Nanobody variants against a PEGA domain-containing protein

A loop glycine is the most distinctive residue of this site on the target, a PEGA domain-containing protein from Pseudomonadota. It has no side chain, so the binder, a nanobody, can rest directly against the backbone.

Target sequence: MNKGVTLLLVTGAFIGSMLTEGCTQMPTEKQSVSDMRPQISFKADGNRAQSSRVIVDGLDMGVVSDFIDGKSAVRVLPGTHIVSVISDTGVLLTEKVYLGDGVSRSFIVK

Starting binder sequence: EVQLVESGGGLVQPGGSLRLSCAASGFSLSSVLAIGWVRRAPGKGEELVAFIIIKYGITDYADSVKGRFTISADISKNTAYLQMNSLRVEDTAVYYCAKANLGGPGPFDHWGQGTLVTVSS

The predicted pose of the binder on its target:
């Protein structure tokens, strides 16, 4: 297992990254409050679009088919993000977007 | 063995400039998805300061440094850079270079040991 997991806090507050002994997850005291973080999802037809990789701020979040509009979403911190969809043939989409709390944004991937 | 080595940190006055380098060994920068610069200030968490998607040259920056910092990569030298201008006391931190790959362990799979930047009047 990677000891560097503690430094992965930057990559997602809930990846469980921690210092060698420190706690670095996102311990917001907003218990019981609905998750208001922005959501990103996709509309995609065809195998190429659906199997493409979702990249947010340079980090691979998974495949488009895991985040189809109405089924699942990538959660991100509020603010400006670069959302890219990269296939084996090149970049299918790249957009710089501002996402505020409670916002859901769906991107069309052709 | 995969390694990332940061250099270029040091003590600088407010308003000054530094150029950080991230030398890669054991792999080619042309083979990674992205290089990111992450900083950690004393008593604070980690902040992704800048990233570059190497193949496509797509870059972005944290709002706190936008317009002052520039990330770049020189494939022929297998090195990424962070040009830091108009430095402020709040930029004081240890700066880490990290890489991410497509489909790899996410999000960053290798980190350097860091280089200290101190901005003090």
């Amino acid at each position: 297992m990677n000891k560097g997991v503690t430094l992965l806090l930057v990559t997602g507050a809930f990846i469980g990254s921690m210092l060698t002994e420190g706690c670095t997850q996102m311990p917001t005291e907003k218990q019981s409050v609905s998750d208001m973080r922005p959501q990103i999802s996709f509309k995609a037809d065809g195998n190429r679009a659906q199997s493409s990789r979702v990249i947010v701020d340079g980090l691979d979040m998974g495949v488009v088919s895991d985040f189809i509009d109405g089924k699942s979403a990538v959660r991100v911190l509020p603010g400006t993000h670069i959302v890219s969809v990269i296939s084996d043939t090149g970049v299918l989409l790249t957009e710089k977007v501002y996402l505020g709390d409670g916002v859901s944004r769906s991107f069309i991937v052709k | 063995e995969v390694q990332l080595v940061e250099s270029g940190g040091g003590l600088v006055q407010p308003g000054g400039s530094l150029r950080l380098s991230c030398a890669a060994s054991g792999f080619s920068l042309s083979s990674v998805l992205a290089i990111g610069w992450v900083r950690r200030a004393p008593g604070k968490g980690e902040e992704l300061v800048a990233f570059i998607i190497i193949k496509y040259g797509i870059t972005d920056y944290a709002d706190s440094v936008k317009g002052r910092f520039t990330i770049s990569a020189d494939i022929s030298k297998n090195t990424a850079y962070l040009q830091m201008n108009s430095l402020r006391v709040e930029d004081t931190a240890v700066y880490y270079c990290a890489k991410a790959n497509l489909g790899g362990p996410g999000p960053f799979d290798h980190w350097g040991q860091g280089t200290l930047v101190t901005v003090s009047s």

All structures are models, and all binding outcomes are predictions drawn from them, not measurements. Numbering is sequential along each chain and follows no antibody scheme.

At the start, that glycine, target Gly58, meets binder Ala34, Phe51 and Ile53. Next door, target Leu59 lies against Pro107 and Phe108 of the binder's CDR3. Each step changes the baseline, the best design so far, and is compared with it.

Step 1. The L33Y/I58L variant is predicted to bind the target far worse. In the baseline, binder Leu33 (CDR1) rests on target Ile55, while binder Ile58 (CDR2) grazes target Ile82, Ser84 and Thr94. The variant has no reliable pose, and neither change can be blamed alone.

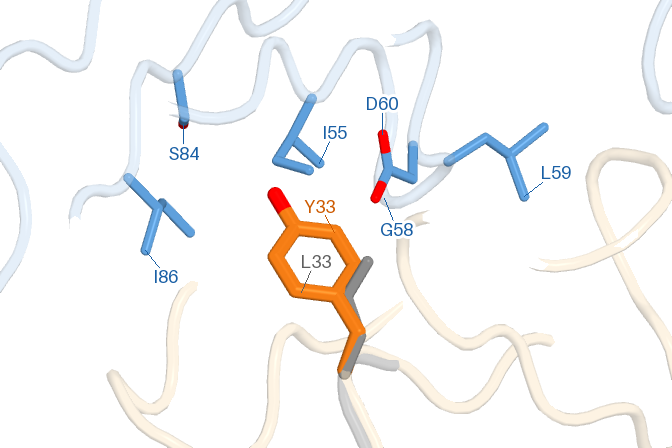
L33Y on the earlier pose near target Ile55, with the old side chain gray, the new one orange and target residues blue. Here and below, any dashes link polar atoms that lie close in one sampled model; the text goes by what most predictions agree on, which may be fewer bonds.

Step 2. With F51S in place, modelled binding is far worse than the baseline's. The binder's Phe51 ring, in CDR2, covers target Asp57, Gly58 and Ile82. Serine may be too short to reach this patch, though there is no dependable pose to confirm it.

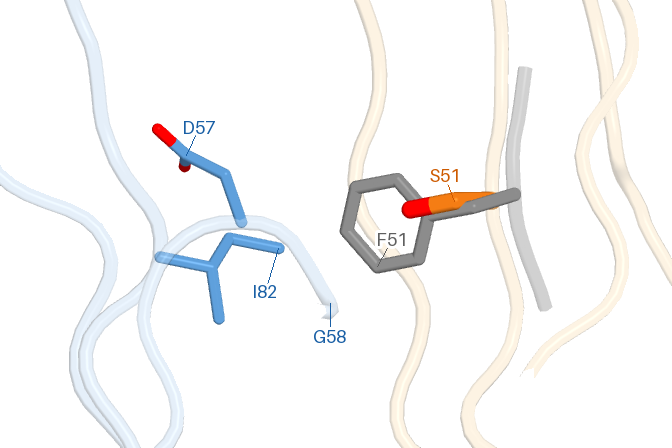
F51S beside target Asp57, Gly58 and Ile82.

Step 3. According to the prediction, F51Y/P107S makes the binder better at holding the target. Binder Tyr51 keeps target Asp57 and Gly58 but loses Ile82, and binder Ser107 only brushes target Leu59, where proline rested. The pose shifts, and binder Gly106 gains a backbone-to-backbone hydrogen bond with target Asp60. Removing proline may free CDR3 to form it, but neither change is isolated. Both enter the baseline.

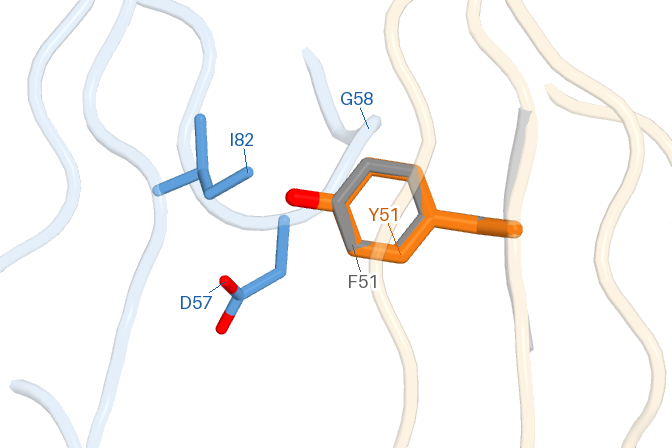
F51Y beside target Asp57, Gly58 and Ile82.

Step 4. The F108Y variant is predicted to bind worse. Binder Tyr108 stays on target Leu59 and adds a hydrogen bond to the backbone of target Asp57. In the shifted pose, binder Ile58 meets target Val91, binder Leu102 meets target Asp60, and binder Asp63 forms a salt bridge with target Lys96. These gains do not explain the decline.

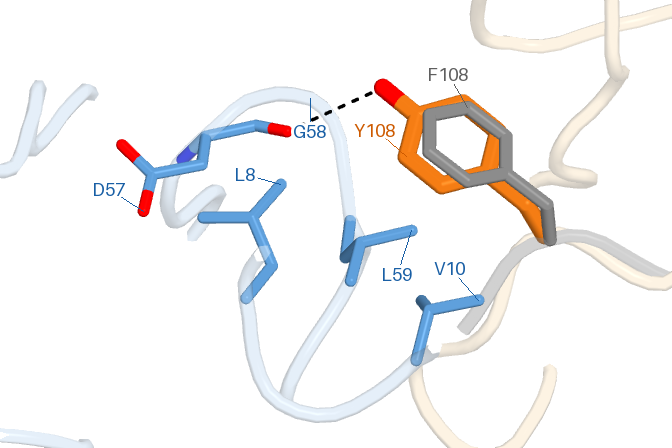
F108Y near target Asp57 and Leu59, with the old binder laid onto the new pose.

Step 5. With I58L/A100G in place, predicted binding is far worse. In the baseline, binder Ile58 lies against target Ile82, and binder Ala100 (CDR3) skims target Gly58 and Leu59. Leucine moves a side-chain branch and glycine loosens the backbone. Either could account for the lack of a reliable pose.

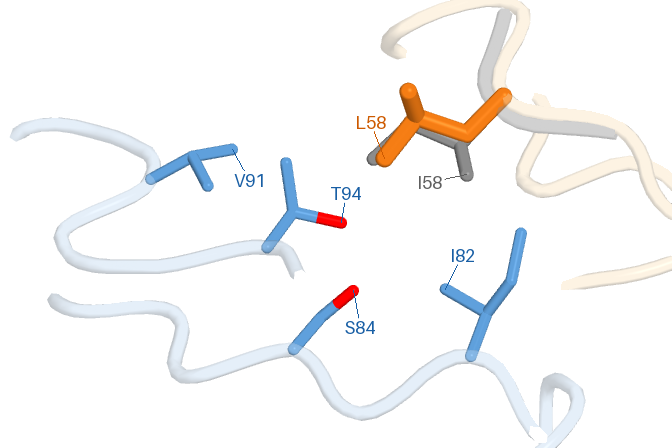
I58L on the earlier pose, near target Ile82, Ser84 and Thr94.

Step 6. The prediction is that I58V makes the binder far worse at holding the target. Valine keeps isoleucine's branching but is one carbon smaller, so it may fall short of target Ile82. No trustworthy pose emerges.

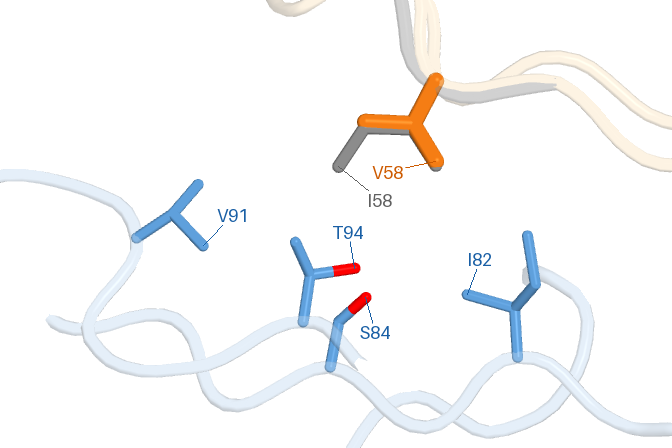
I58V on the earlier pose, near target Ile82, Ser84 and Thr94.

Step 7. The I58W variant is expected to bind far worse, and again the binder cannot be placed with confidence. Tryptophan may be too bulky for the space beside target Ile82. Since smaller and larger side chains both lose, shape seems to matter more than hydrophobicity alone.

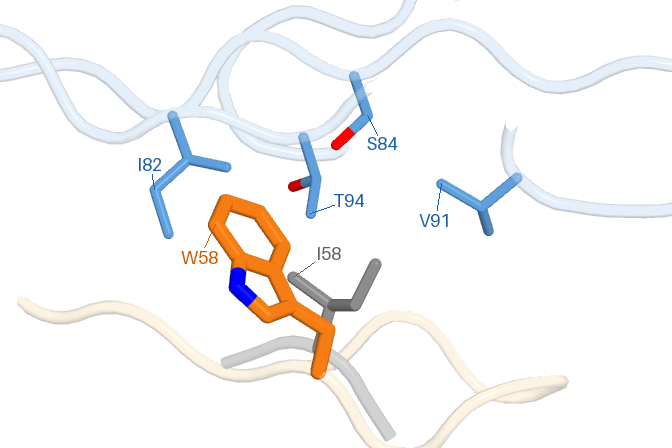
I58W on the earlier pose, near target Ile82, Val91 and Thr94.

Step 8. With G106N in place, the target is predicted to be engaged worse. Binder Asn106 touches target Met61, but the backbone hydrogen bond to target Asp60 is gone. Glycine probably allows a CDR3 conformation that a side chain hinders.

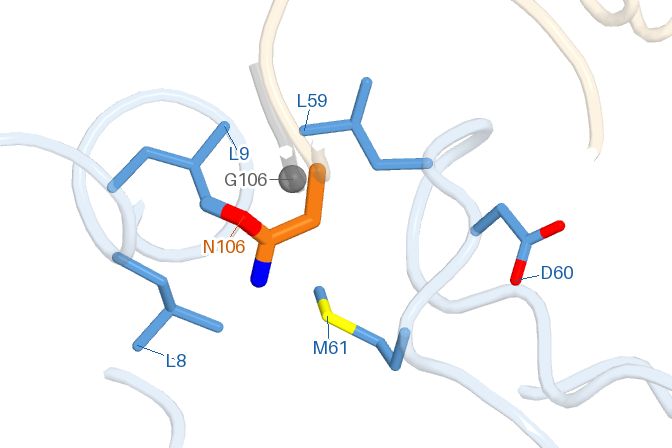
G106N near target Asp60 and Met61, with the old binder laid onto the new pose.

Step 9. According to the prediction, P105R improves the binder's hold. Binder Pro105, in CDR3, hardly reaches target Asp60, whereas arginine forms a backbone-to-backbone hydrogen bond with it in a shifted pose. Proline is rigid and lacks an amide hydrogen, so the benefit may come from the backbone more than the new charge. Arg105 joins the baseline.

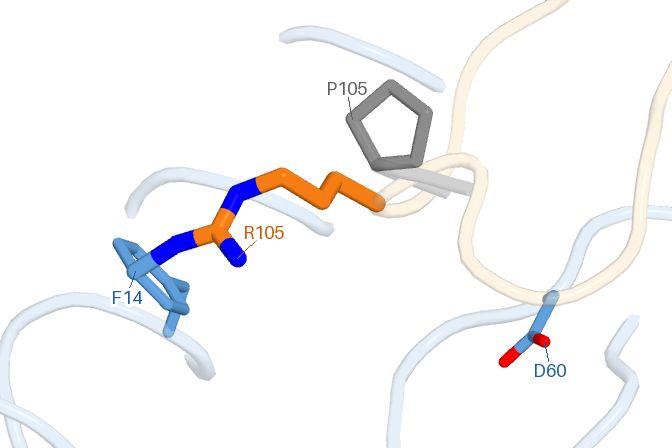
P105R near target Phe14 and Asp60, with the old binder laid onto the new pose.

Step 10. The F108Y variant of this baseline is predicted to bind about as well. Either ring rests on target Leu59. As the pose shifts, binder Leu33 also reaches that leucine and binder Trp111 meets target Val10, with no net benefit, so Phe108 stays. The contrast with step 4 suggests that a change's effect depends on its neighbours.

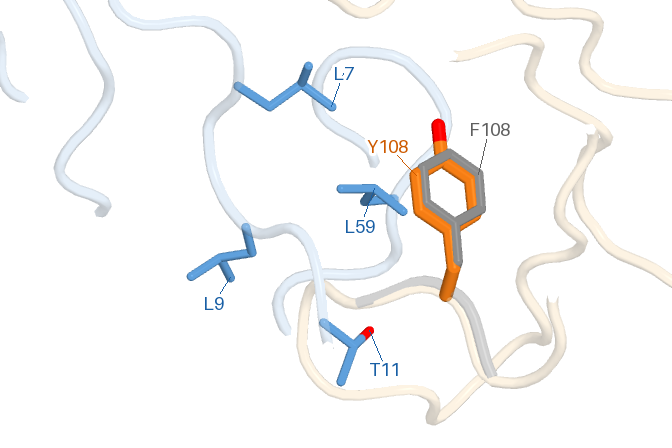
F108Y near target Leu9 and Leu59, with the old binder laid onto the new pose.

Step 11. With Y51F in place, computed binding is far better. The pose shifts, and the binder's ring regains target Ile82 while keeping Asp57 and Gly58. Tyrosine's hydroxyl may fit poorly at the tip of a ring in this spot. The starting residue, Phe51, returns to the baseline.

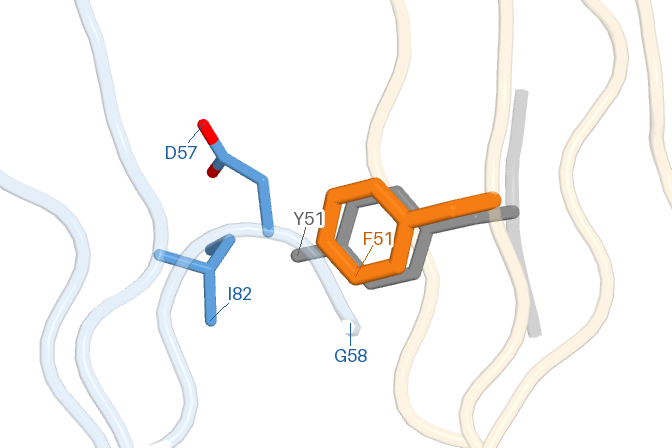
Y51F beside target Asp57, Gly58 and Ile82.

Step 12. In the prediction, F108Q makes the binder far worse at holding the target. The pose moves, and binder Gln108 finds no steady contact to replace the ring's hold on target Leu59. A flexible, polar amide is probably a poor partner for that leucine.

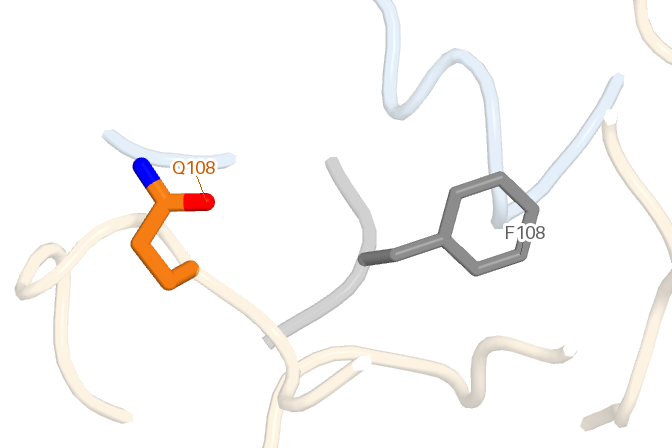
F108Q, with the old binder laid onto the new pose and no target residue close enough to draw.

Step 13. The I58L variant is predicted to bind far worse. Binder Ile58 lightly touches target Ile82, Ser84 and Thr94, and leucine, in a shifted pose, keeps only the last two. This change alone could therefore account for steps 1 and 5, although such faint contacts hardly explain so large a loss.

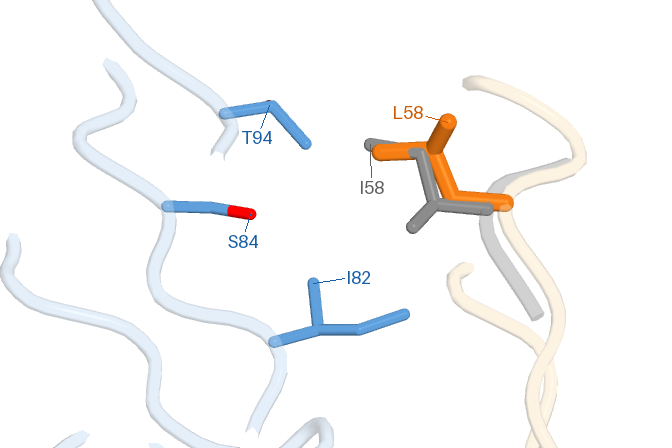
I58L beside target Ile82, Ser84 and Thr94.

Step 14. With G106I in place, modelled binding is far worse. Binder Gly106 pairs with the backbone of target Asp60, whereas the variant has no dependable pose. As with asparagine, a side chain here plausibly obstructs the loop's approach.

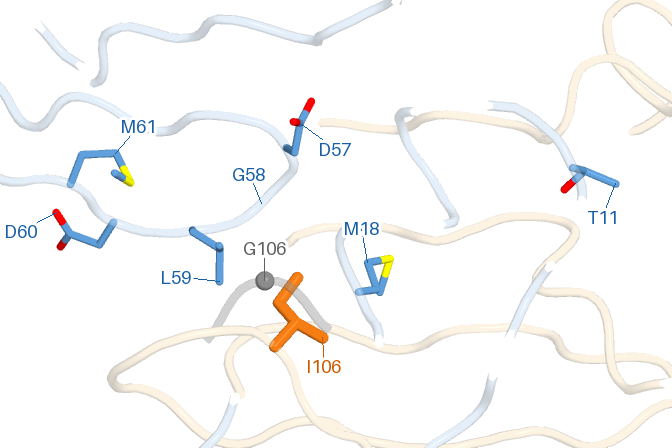
G106I near target Leu59, Asp60 and Met61.

Step 15. According to the prediction, S107Q leaves the binder's hold about the same. Binder Ser107 now rests on target Thr6, while glutamine grazes target Leu59 in a shifted pose. Neither contact appears decisive, and serine stays.

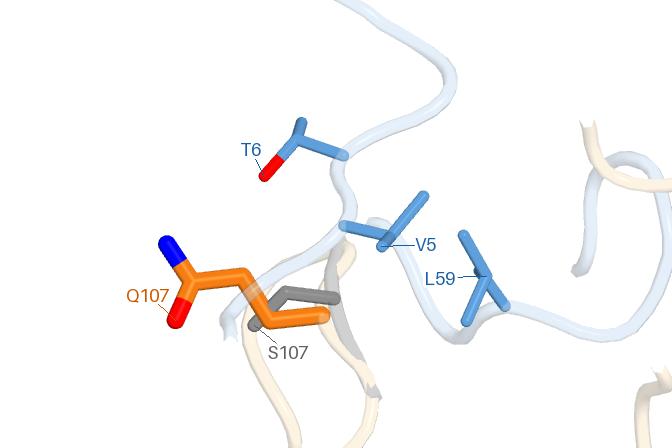
S107Q near target Val5, Thr6 and Leu59.

Step 16. The F51N variant is predicted to bind about as well. Binder Asn51 keeps target Asp57 but loses Gly58 and Ile82. The pose shifts, binder Ile53 trades target Gly58 for Ile55 and Ile86, and the binder's own Asp60 nears the like-charged target Asp57. The new hydrophobic packing may offset the missing ring. Phe51 stays.

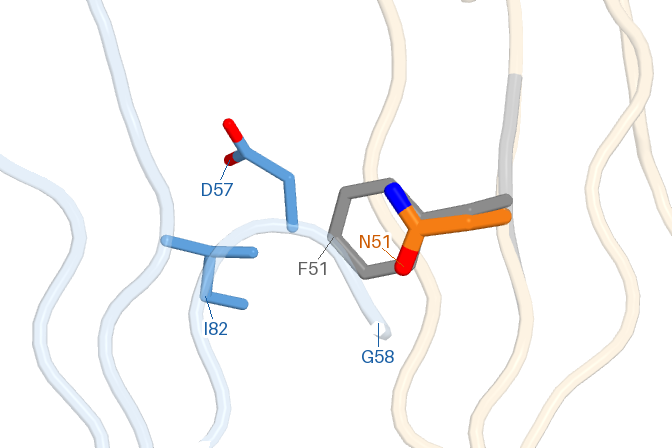
F51N beside target Asp57, Gly58 and Ile82.

The best design overall is that of step 11. It differs from the start by P105R/P107S and is predicted to bind far better, with a confidently modelled interface.

Final binder sequence: EVQLVESGGGLVQPGGSLRLSCAASGFSLSSVLAIGWVRRAPGKGEELVAFIIIKYGITDYADSVKGRFTISADISKNTAYLQMNSLRVEDTAVYYCAKANLGGRGSFDHWGQGTLVTVSS

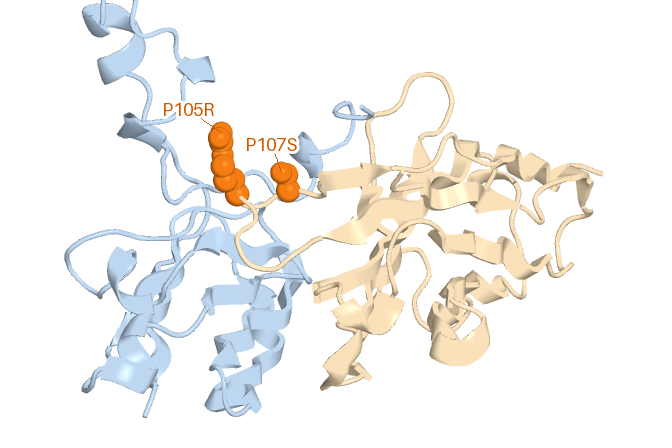
The final complex, with the target pale blue, the binder pale orange and the side chains changed by P105R/P107S as orange spheres.

The predictions favor a binder that covers the target from Asp57 to Asp60. In the final model, binder Gly103 and Gly106 use their backbones to hydrogen-bond with target Asp60. Within this CDR3, glycine is preferred at 106, arginine beats proline at 105, and serine or glutamine serves at 107. Binder position 108 favors an aromatic ring against target Leu59, with phenylalanine the safer choice.

In the binder's CDR2, isoleucine is preferred at 58 over every alternative tried. Phenylalanine suits position 51, over target Asp57, Gly58 and Ile82, although asparagine does about as well in another pose. Binder Leu33 on target Ile55, binder Tyr56 on target Ile86 and Val91, and a salt bridge from binder Asp60 to target Lys96 also support the modelled interface, but none is tested alone. The binder residues the predictions advise avoiding are serine or tyrosine at 51, leucine, valine or tryptophan at 58, asparagine or isoleucine at 106, and glutamine at 108.